Side-chain replacements in a nanobody against an archaeal acylphosphatase

The target is an acylphosphatase from Archaea: MSKRVHVFISGRVQGVGFRASTRREARTKGVKGWVKNLADGRVEAVFEGENEKVDEMIEFCKEGPRAASVDDLEINEEDYKEEFKEFKISY

The starting nanobody, numbered sequentially rather than by an antibody scheme: QLQLVESGGGLVQAGGSMRLSCAASRNIEYADVGWHRQAPGKQRELVAKITLVRTDYADSVKGRFTISRDNTKNTVYLQMNSLKVEDTAVYYCAALEWSSNKTYWGQGTQVTVSS

Co-folded model of the target and the binder:
Amino acid sequence: MSKRVHVFISGRVQGVGFRASTRREARTKGVKGWVKNLADGRVEAVFEGENEKVDEMIEFCKEGPRAASVDDLEINEEDYKEEFKEFKISY
Amino acid sequence: QLQLVESGGGLVQAGGSMRLSCAASRNIEYADVGWHRQAPGKQRELVAKITLVRTDYADSVKGRFTISRDNTKNTVYLQMNSLKVEDTAVYYCAALEWSSNKTYWGQGTQVTVSS
């Protein structure tokens, strides 16, 4: 079964390789979607794929890469749409 | 505020079984949820934890206790089998809610294992 989640990640999460690491993790797991930096200092992402693989992406976001410090993780389920063909960094 | 209410505790003979429930006031699917216990004169210890991707157990309970979750009921369970007198403690449910990075605790439920 598949799902789609929309997440917002707060903390020391920009300028620490978060987006690059998220894309690498997502590609390894076959998860589609995107990740971007927000002007307010957060990271925003959408993950779409198999339930278990999306859950692994959420777990990754709890810590992020070694240089990151995650304070908060907002998780919103959305309707699965099969909208994406890859995982990319969005600007 | 997230509220957690434990139930299912009581008196049981050694070798018996018991299931504890932790009912949450809202959805906790994405929370990390743990059962902790505190015996008289002892420090509170983590017994079992469930996340989105795994469960973890204290060595003293591996193979005897099983943590599980029913998200349709906002409830986390601790199935305790092959109970021993040393399992006697107050058992607490704790949930780490990631949207606030805050841990919430229940009131505790007494488990007493008699020989």

All structures and outcomes here are computed, so each verdict reflects a predicted interface and not a measured affinity.

1. Tyr30→Phe, in CDR1, ranks far worse than the starting sequence. The tyrosine rests against the target's Ile58, Ile75 and Glu77 and hydrogen-bonds to that glutamate. Phenylalanine keeps the ring but lacks the hydroxyl, and the design cannot be placed reliably on the target. A bulky ring may sit poorly beside a carboxylate once its polar tip is gone, though that is only an inference.

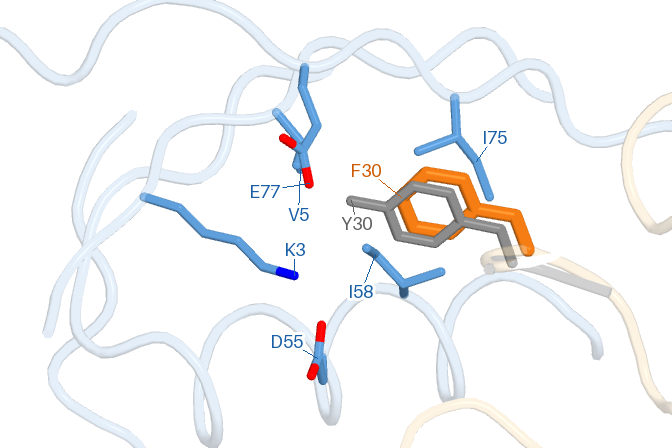
Tyr30→Phe laid onto the parent's pose, with the old side chain gray, the new one orange, and target residues, including Ile58, Ile75 and Glu77, blue. The close-ups each come from a single predicted structure, whose polar contacts are dashed; the text counts only contacts that most of the models share.

2. Arg54→Tyr, in CDR2, is predicted to diminish binding sharply. The arginine only grazes the target's Glu59, yet the tyrosine design has no dependable binding mode. So slight a contact does not explain the loss, although a positive charge may be useful near this acidic helix.

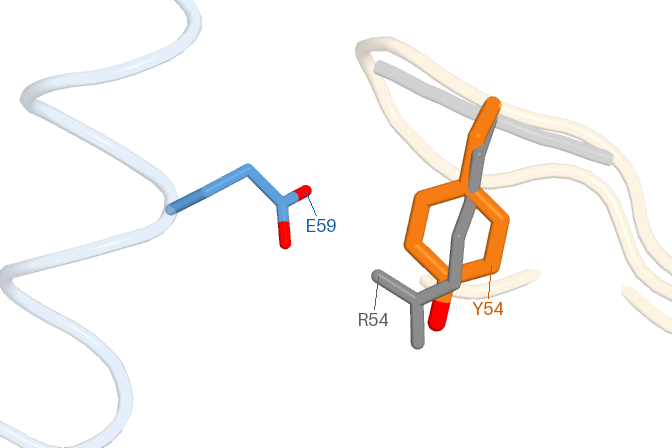
Arg54→Tyr superposed on the parent's pose, near target Glu59.

3. Trp98→Glu, in CDR3, is far inferior by the score. The tryptophan lies against the target's Lys62 and Leu73, and its backbone hydrogen-bonds to that of Leu73, so it spans a helix and a strand. No convincing complex emerges with glutamate. Although it could in principle pair with the lysine, it probably cannot stand in for the broad nonpolar surface of the indole.

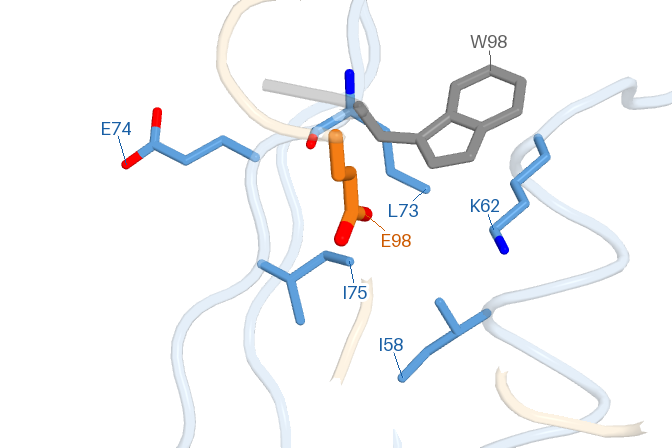
Trp98→Glu laid onto the parent's pose, with target Ile58, Lys62, Leu73, Glu74 and Ile75.

4. Asn101→Gly is expected to reduce affinity greatly. The asparagine sits against the target's Asp71, and without it the nanobody's placement becomes uncertain. Glycine both removes the side chain and gives the CDR3 backbone more freedom, and either effect could contribute.

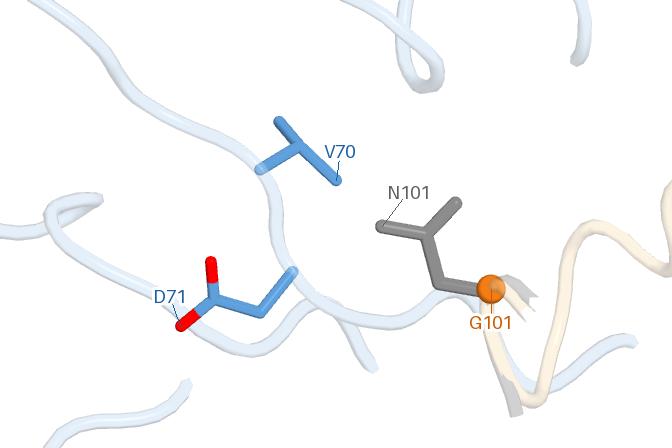
Asn101→Gly overlaid on the parent's pose, beside target Val70 and Asp71.

5. With Ser99→Met, the design ranks worse, and the starting nanobody remains the parent sequence. Serine and methionine make the same main-chain hydrogen bond to the target's Leu73, so the contacts do not account for the difference. The long, flexible side chain gains no steady partner and may simply be awkward to accommodate beside the strand.

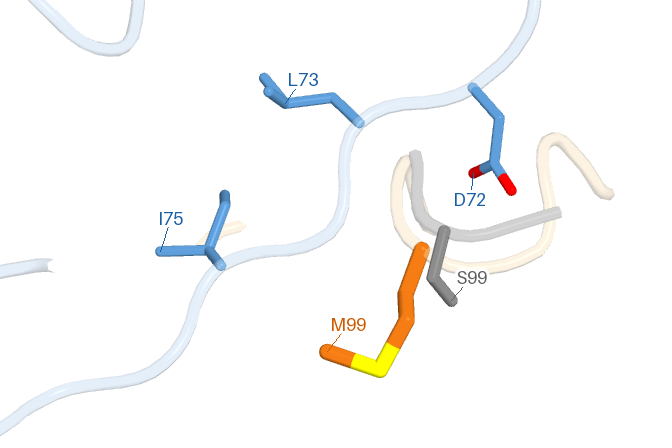
Ser99→Met with target Asp72, Leu73 and Ile75.

6. Ser100→Pro is predicted to boost binding, and this design becomes the parent sequence. Either residue merely brushes the target's Asp72. The change appears next door, where the binder's Ser99 gains a hydrogen bond to target Asp72 and settles against Glu74. Proline restricts backbone rotation, so it plausibly holds CDR3 in a shape that presents its neighbor to the strand.

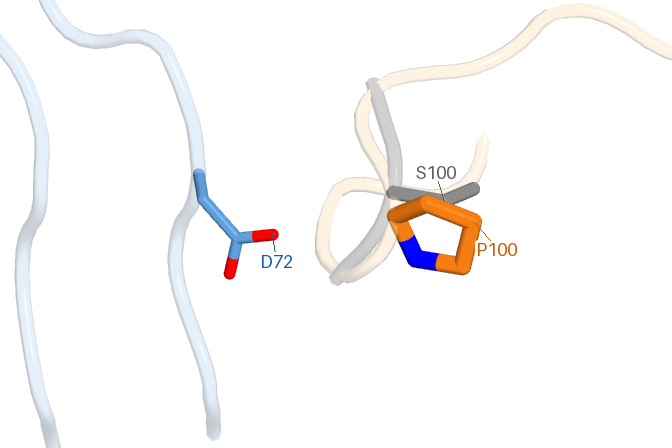
Ser100→Pro next to target Asp72.

7. Asp32→Thr, in CDR1, is predicted to be strongly deleterious relative to the new parent. The aspartate forms a salt bridge with the target's Lys62 while lying close to the like-charged Glu59. Threonine gives up both the attraction and the repulsion, and no reliable pose results. The salt bridge appears to be worth more than the repulsion costs.

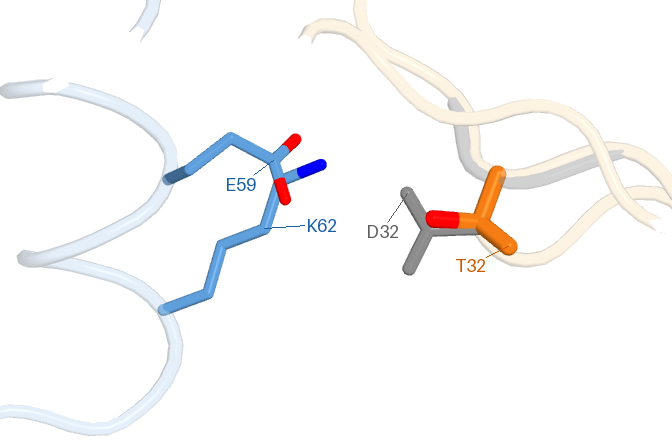
Asp32→Thr placed on the parent's pose, with target Glu59 and Lys62.

8. Asp32→Ser ranks far worse than the parent sequence. Again the charge that pairs with target Lys62 is removed, and again the model cannot settle on a complex. Serine is small and unbranched, which makes threonine's shape an unlikely explanation for the previous result. Together they suggest that a neutral hydroxyl cannot replace the carboxylate here.

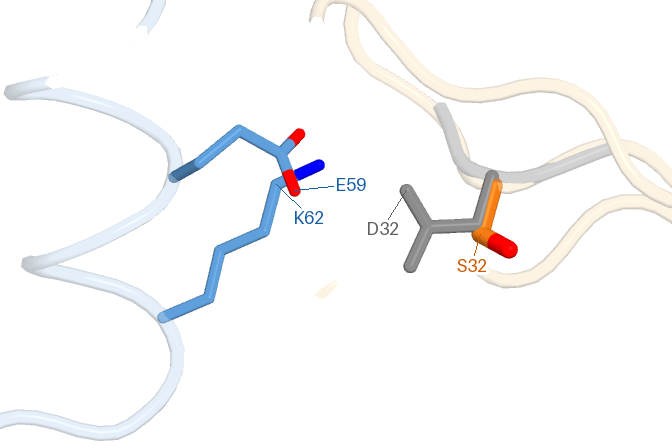
Asp32→Ser superposed on the parent's pose, near target Glu59 and Lys62.

9. Glu29→Gln is predicted to be neutral and is not carried forward. The glutamate sits near the target's Glu77, an unfavorable pairing of charges, whereas glutamine hydrogen-bonds to it. The binder's Asn101 also picks up a hydrogen bond to the backbone of target Val70. These apparent gains leave the ranking unmoved, perhaps because polar groups at a surface do about as well with water.

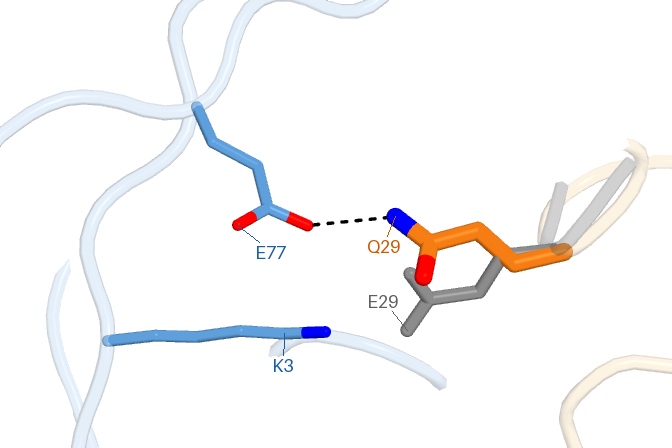
Glu29→Gln with target Lys3 and Glu77.

10. Ser99→Asn ranks about level with the parent sequence, which is retained. Serine hydrogen-bonds to the target's Asp72 and touches Glu74. Asparagine loses that bond but lies against both Leu73 and Glu74, so the added contact along the strand may offset the loss.

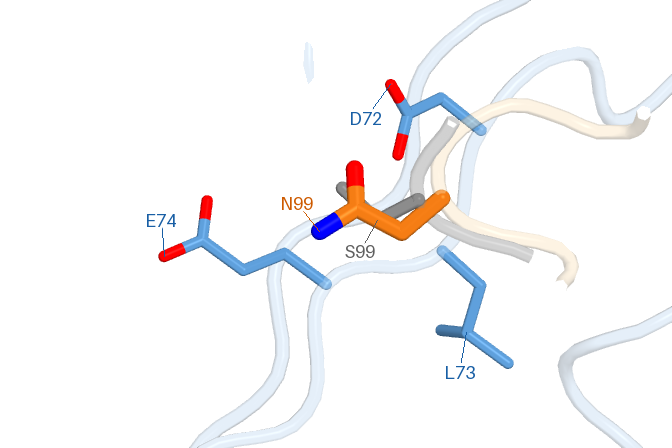
Ser99→Asn alongside target Asp72, Leu73 and Glu74.

11. Leu52→Pro, in CDR2, is expected to reduce affinity. Leucine covers Asp55 and Ile58 on the target's helix, while proline reaches only Asp55. A new hydrogen bond from the backbone of binder Tyr30 to target Lys62 does not make up the difference. The lost hydrophobic contact with Ile58 is a likely cause, though proline could also strain the loop.

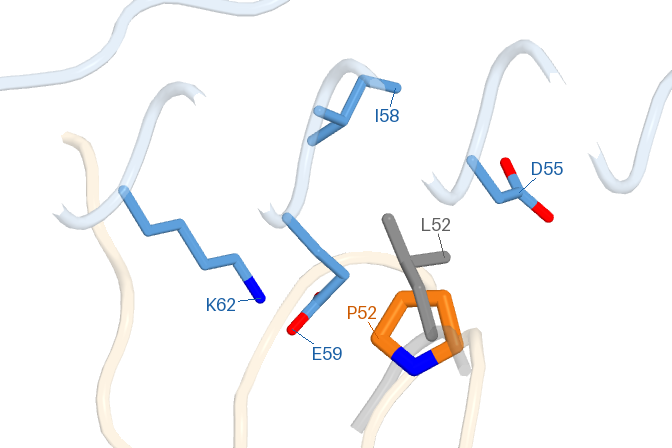
Leu52→Pro with target Asp55, Ile58, Glu59 and Lys62.

12. Tyr30→Val leaves the ranking essentially unchanged, and the parent keeps its tyrosine. Valine retains contact with the target's Ile75, gives up Ile58 and Glu77, and hydrogen-bonds through its backbone to Lys62. Elsewhere, binder Asn101 gains hydrogen bonds to the backbone of target Val70 and Asp71, binder Glu29 is no longer close to target Glu77, and binder Ser99 leaves target Glu74. This redistribution may compensate for the missing ring. The tyrosine's hydrogen bond is evidently dispensable here, so its loss may not fully explain the phenylalanine result, which comes from a parent lacking Pro100.

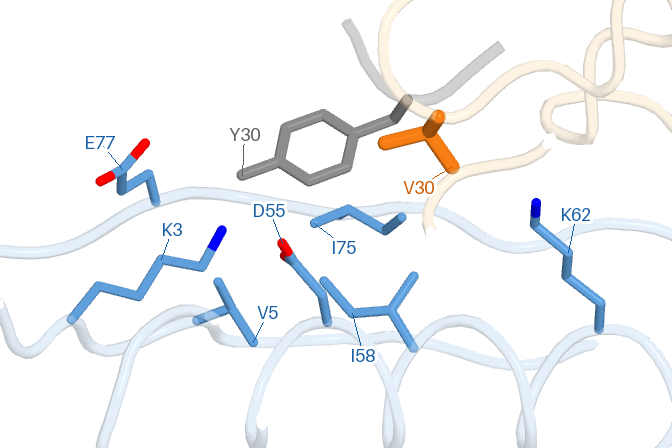
Tyr30→Val among target residues including Ile58, Lys62, Ile75 and Glu77.

13. Asp56→Thr has no appreciable effect on predicted binding and is not kept. Neither residue at this CDR2 position makes a lasting contact with the target. Removing a negative charge might seem helpful against an acidic surface, but this one is probably too distant to matter.

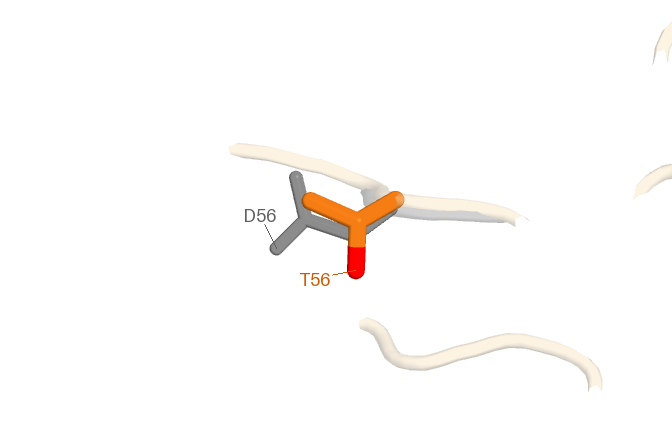
Asp56→Thr, with no target residue near enough to be drawn.

14. Trp98→Glu, now in the parent carrying Pro100, is predicted to diminish binding severely. Here the tryptophan leans on the target's Lys62 and keeps its main-chain hydrogen bond with Leu73, while the glutamate design again lacks a trustworthy pose. Whatever proline does for the loop, it does not appear to offset trading the indole for another acid beside an acidic strand.

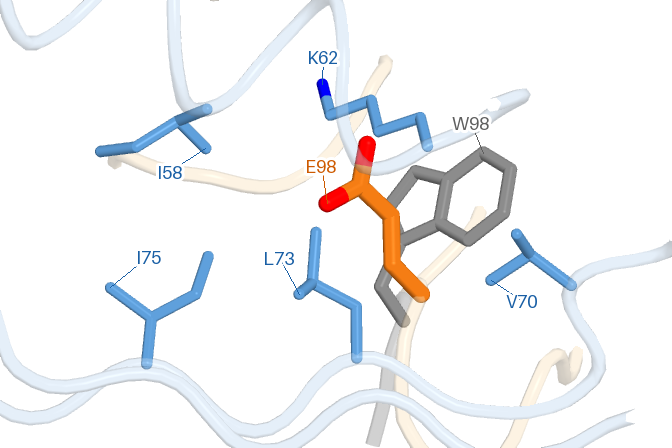
Trp98→Glu laid onto the parent's pose, with target Ile58, Lys62, Val70, Leu73 and Ile75.

15. Asn101→Lys is superior by the score and joins Pro100 in the parent sequence. Asparagine contacts the target's Asp71 and hydrogen-bonds to its backbone. Lysine still lies along Asp71 but bonds to the backbone of Val70 instead. Its longer reach and positive charge may both suit this acidic stretch, although no salt bridge is modelled.

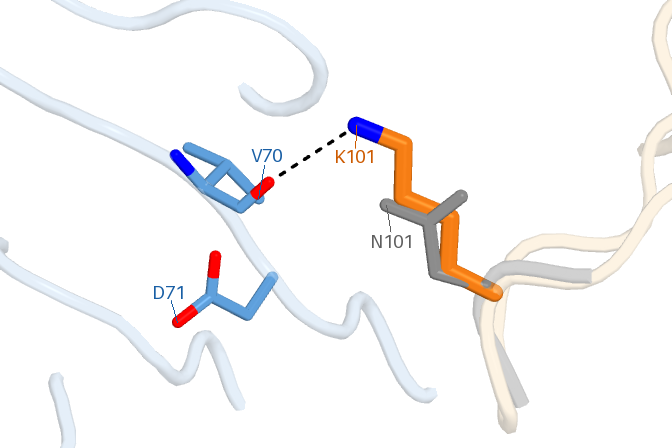
Asn101→Lys beside target Val70 and Asp71.

16. Lys101→Leu is expected to leave affinity about the same, so lysine stays. Leucine maintains the contact with target Asp71 but cannot make the hydrogen bond to Val70. That argues against the charge or that bond being essential. Taken with glycine and asparagine, the result suggests that this position mainly needs enough aliphatic side chain to lie against Asp71.

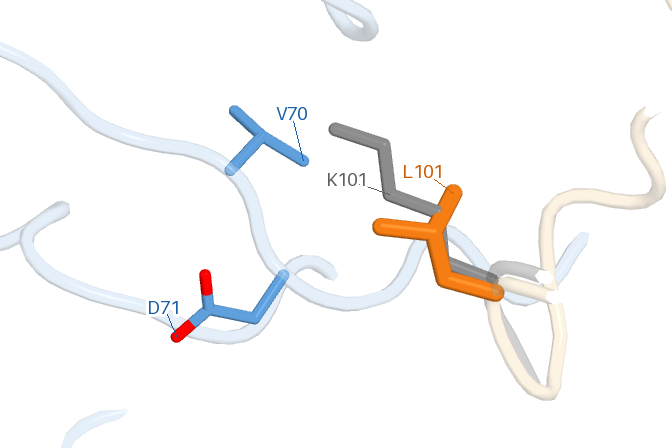
Lys101→Leu with target Val70 and Asp71.

17. Ser99→Thr is predicted to be deleterious. Threonine hydrogen-bonds to the backbone of target Leu73, but serine's bond to Asp72 and contact with Glu74 both disappear. The backbone of binder Tyr30 gains a bond to target Lys62 without rescuing the design. Since the hydroxyl is conserved, the added methyl branch presumably changes how the residue fits against the strand.

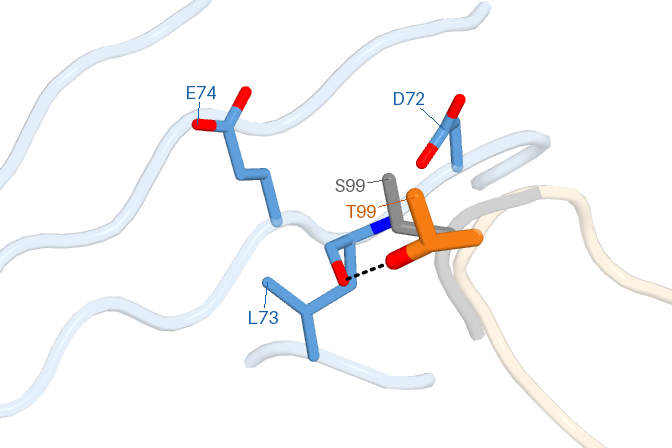
Ser99→Thr next to target Asp72, Leu73 and Glu74.

18. Glu29→Asn ranks on a par with the parent sequence and is not adopted. The shorter, neutral side chain removes the like-charge pairing with target Glu77 and makes no persistent contact of its own. As with glutamine, relieving that repulsion seems to count for little.

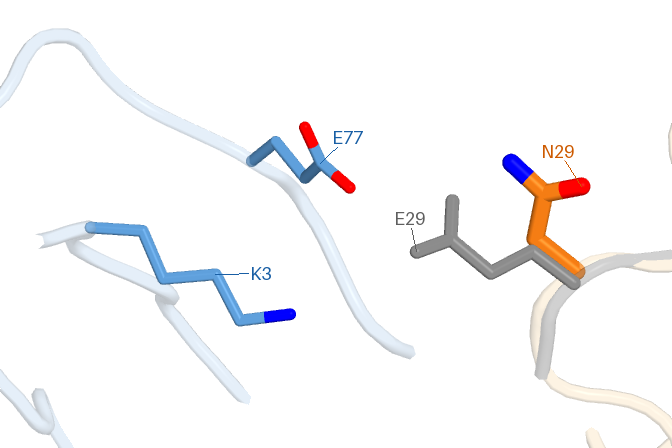
Glu29→Asn with target Lys3 and Glu77.

19. Ser99→Pro ranks worse than the parent sequence. Proline still touches the target's Glu74 but cannot hydrogen-bond to Asp72 as serine does. The binder's Trp98 loses its main-chain bond with target Leu73, and Lys101 loses its bond to target Val70. Both make new contacts with target Asp72, and the backbone of binder Tyr30 bonds to target Lys62, but these do not compensate. Consecutive prolines probably pull CDR3 out of alignment with the strand.

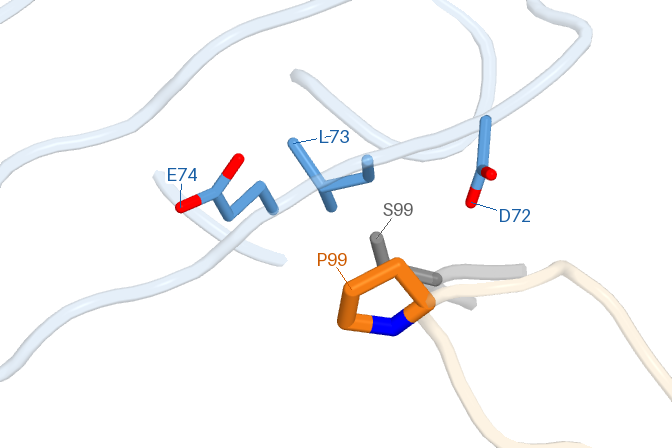
Ser99→Pro alongside target Asp72, Leu73 and Glu74.

The best design of the series carries Ser100→Pro and Asn101→Lys, ranks far better than the start, and has a confidently predicted interface: QLQLVESGGGLVQAGGSMRLSCAASRNIEYADVGWHRQAPGKQRELVAKITLVRTDYADSVKGRFTISRDNTKNTVYLQMNSLKVEDTAVYYCAALEWSPKKTYWGQGTQVTVSS

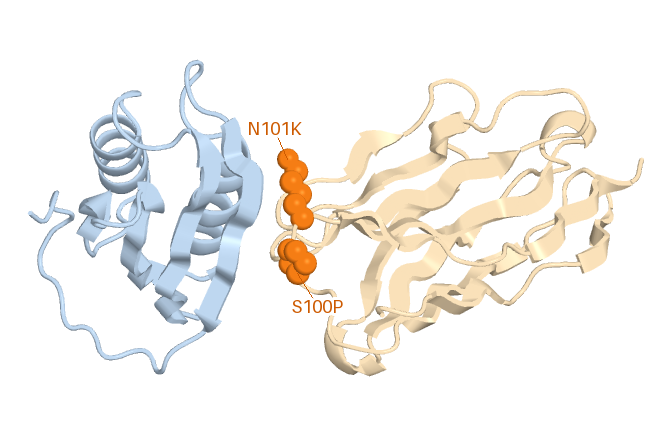
The whole final complex, with the target pale blue, the binder pale orange, and the side chains from Ser100→Pro and Asn101→Lys as orange spheres.

The predictions favor a binder that covers both the target's helix from Asp55 to Lys62 and its strand from Val70 to Glu77. On the helix, they favor a carboxylate at binder position 32 to pair with target Lys62, and a hydrophobic side chain at 52 long enough to reach target Ile58. Binder Arg54 is best retained, though its contacts do not show why. The binder's Thr51 and Val53 also meet this helix, but neither is varied.

Along the strand, the preferred CDR3 has tryptophan at 98, a small polar residue such as serine or asparagine at 99, proline at 100, and a substantial side chain such as lysine or leucine at 101 against target Asp71. In CDR1, either tyrosine or valine at 30 can cover target Ile75. Binder positions 29 and 56 are indifferent to the replacements tried.

The replacements to avoid in the binder, by these predictions, are phenylalanine at 30, serine or threonine at 32, proline at 52, tyrosine at 54, glutamate at 98, methionine, threonine or proline at 99, and glycine at 101. Although the site is acidic, simply removing negative charge from the binder brings no predicted gain. Side-chain fit, the salt bridge to target Lys62 and a CDR3 aligned with the strand appear to matter more.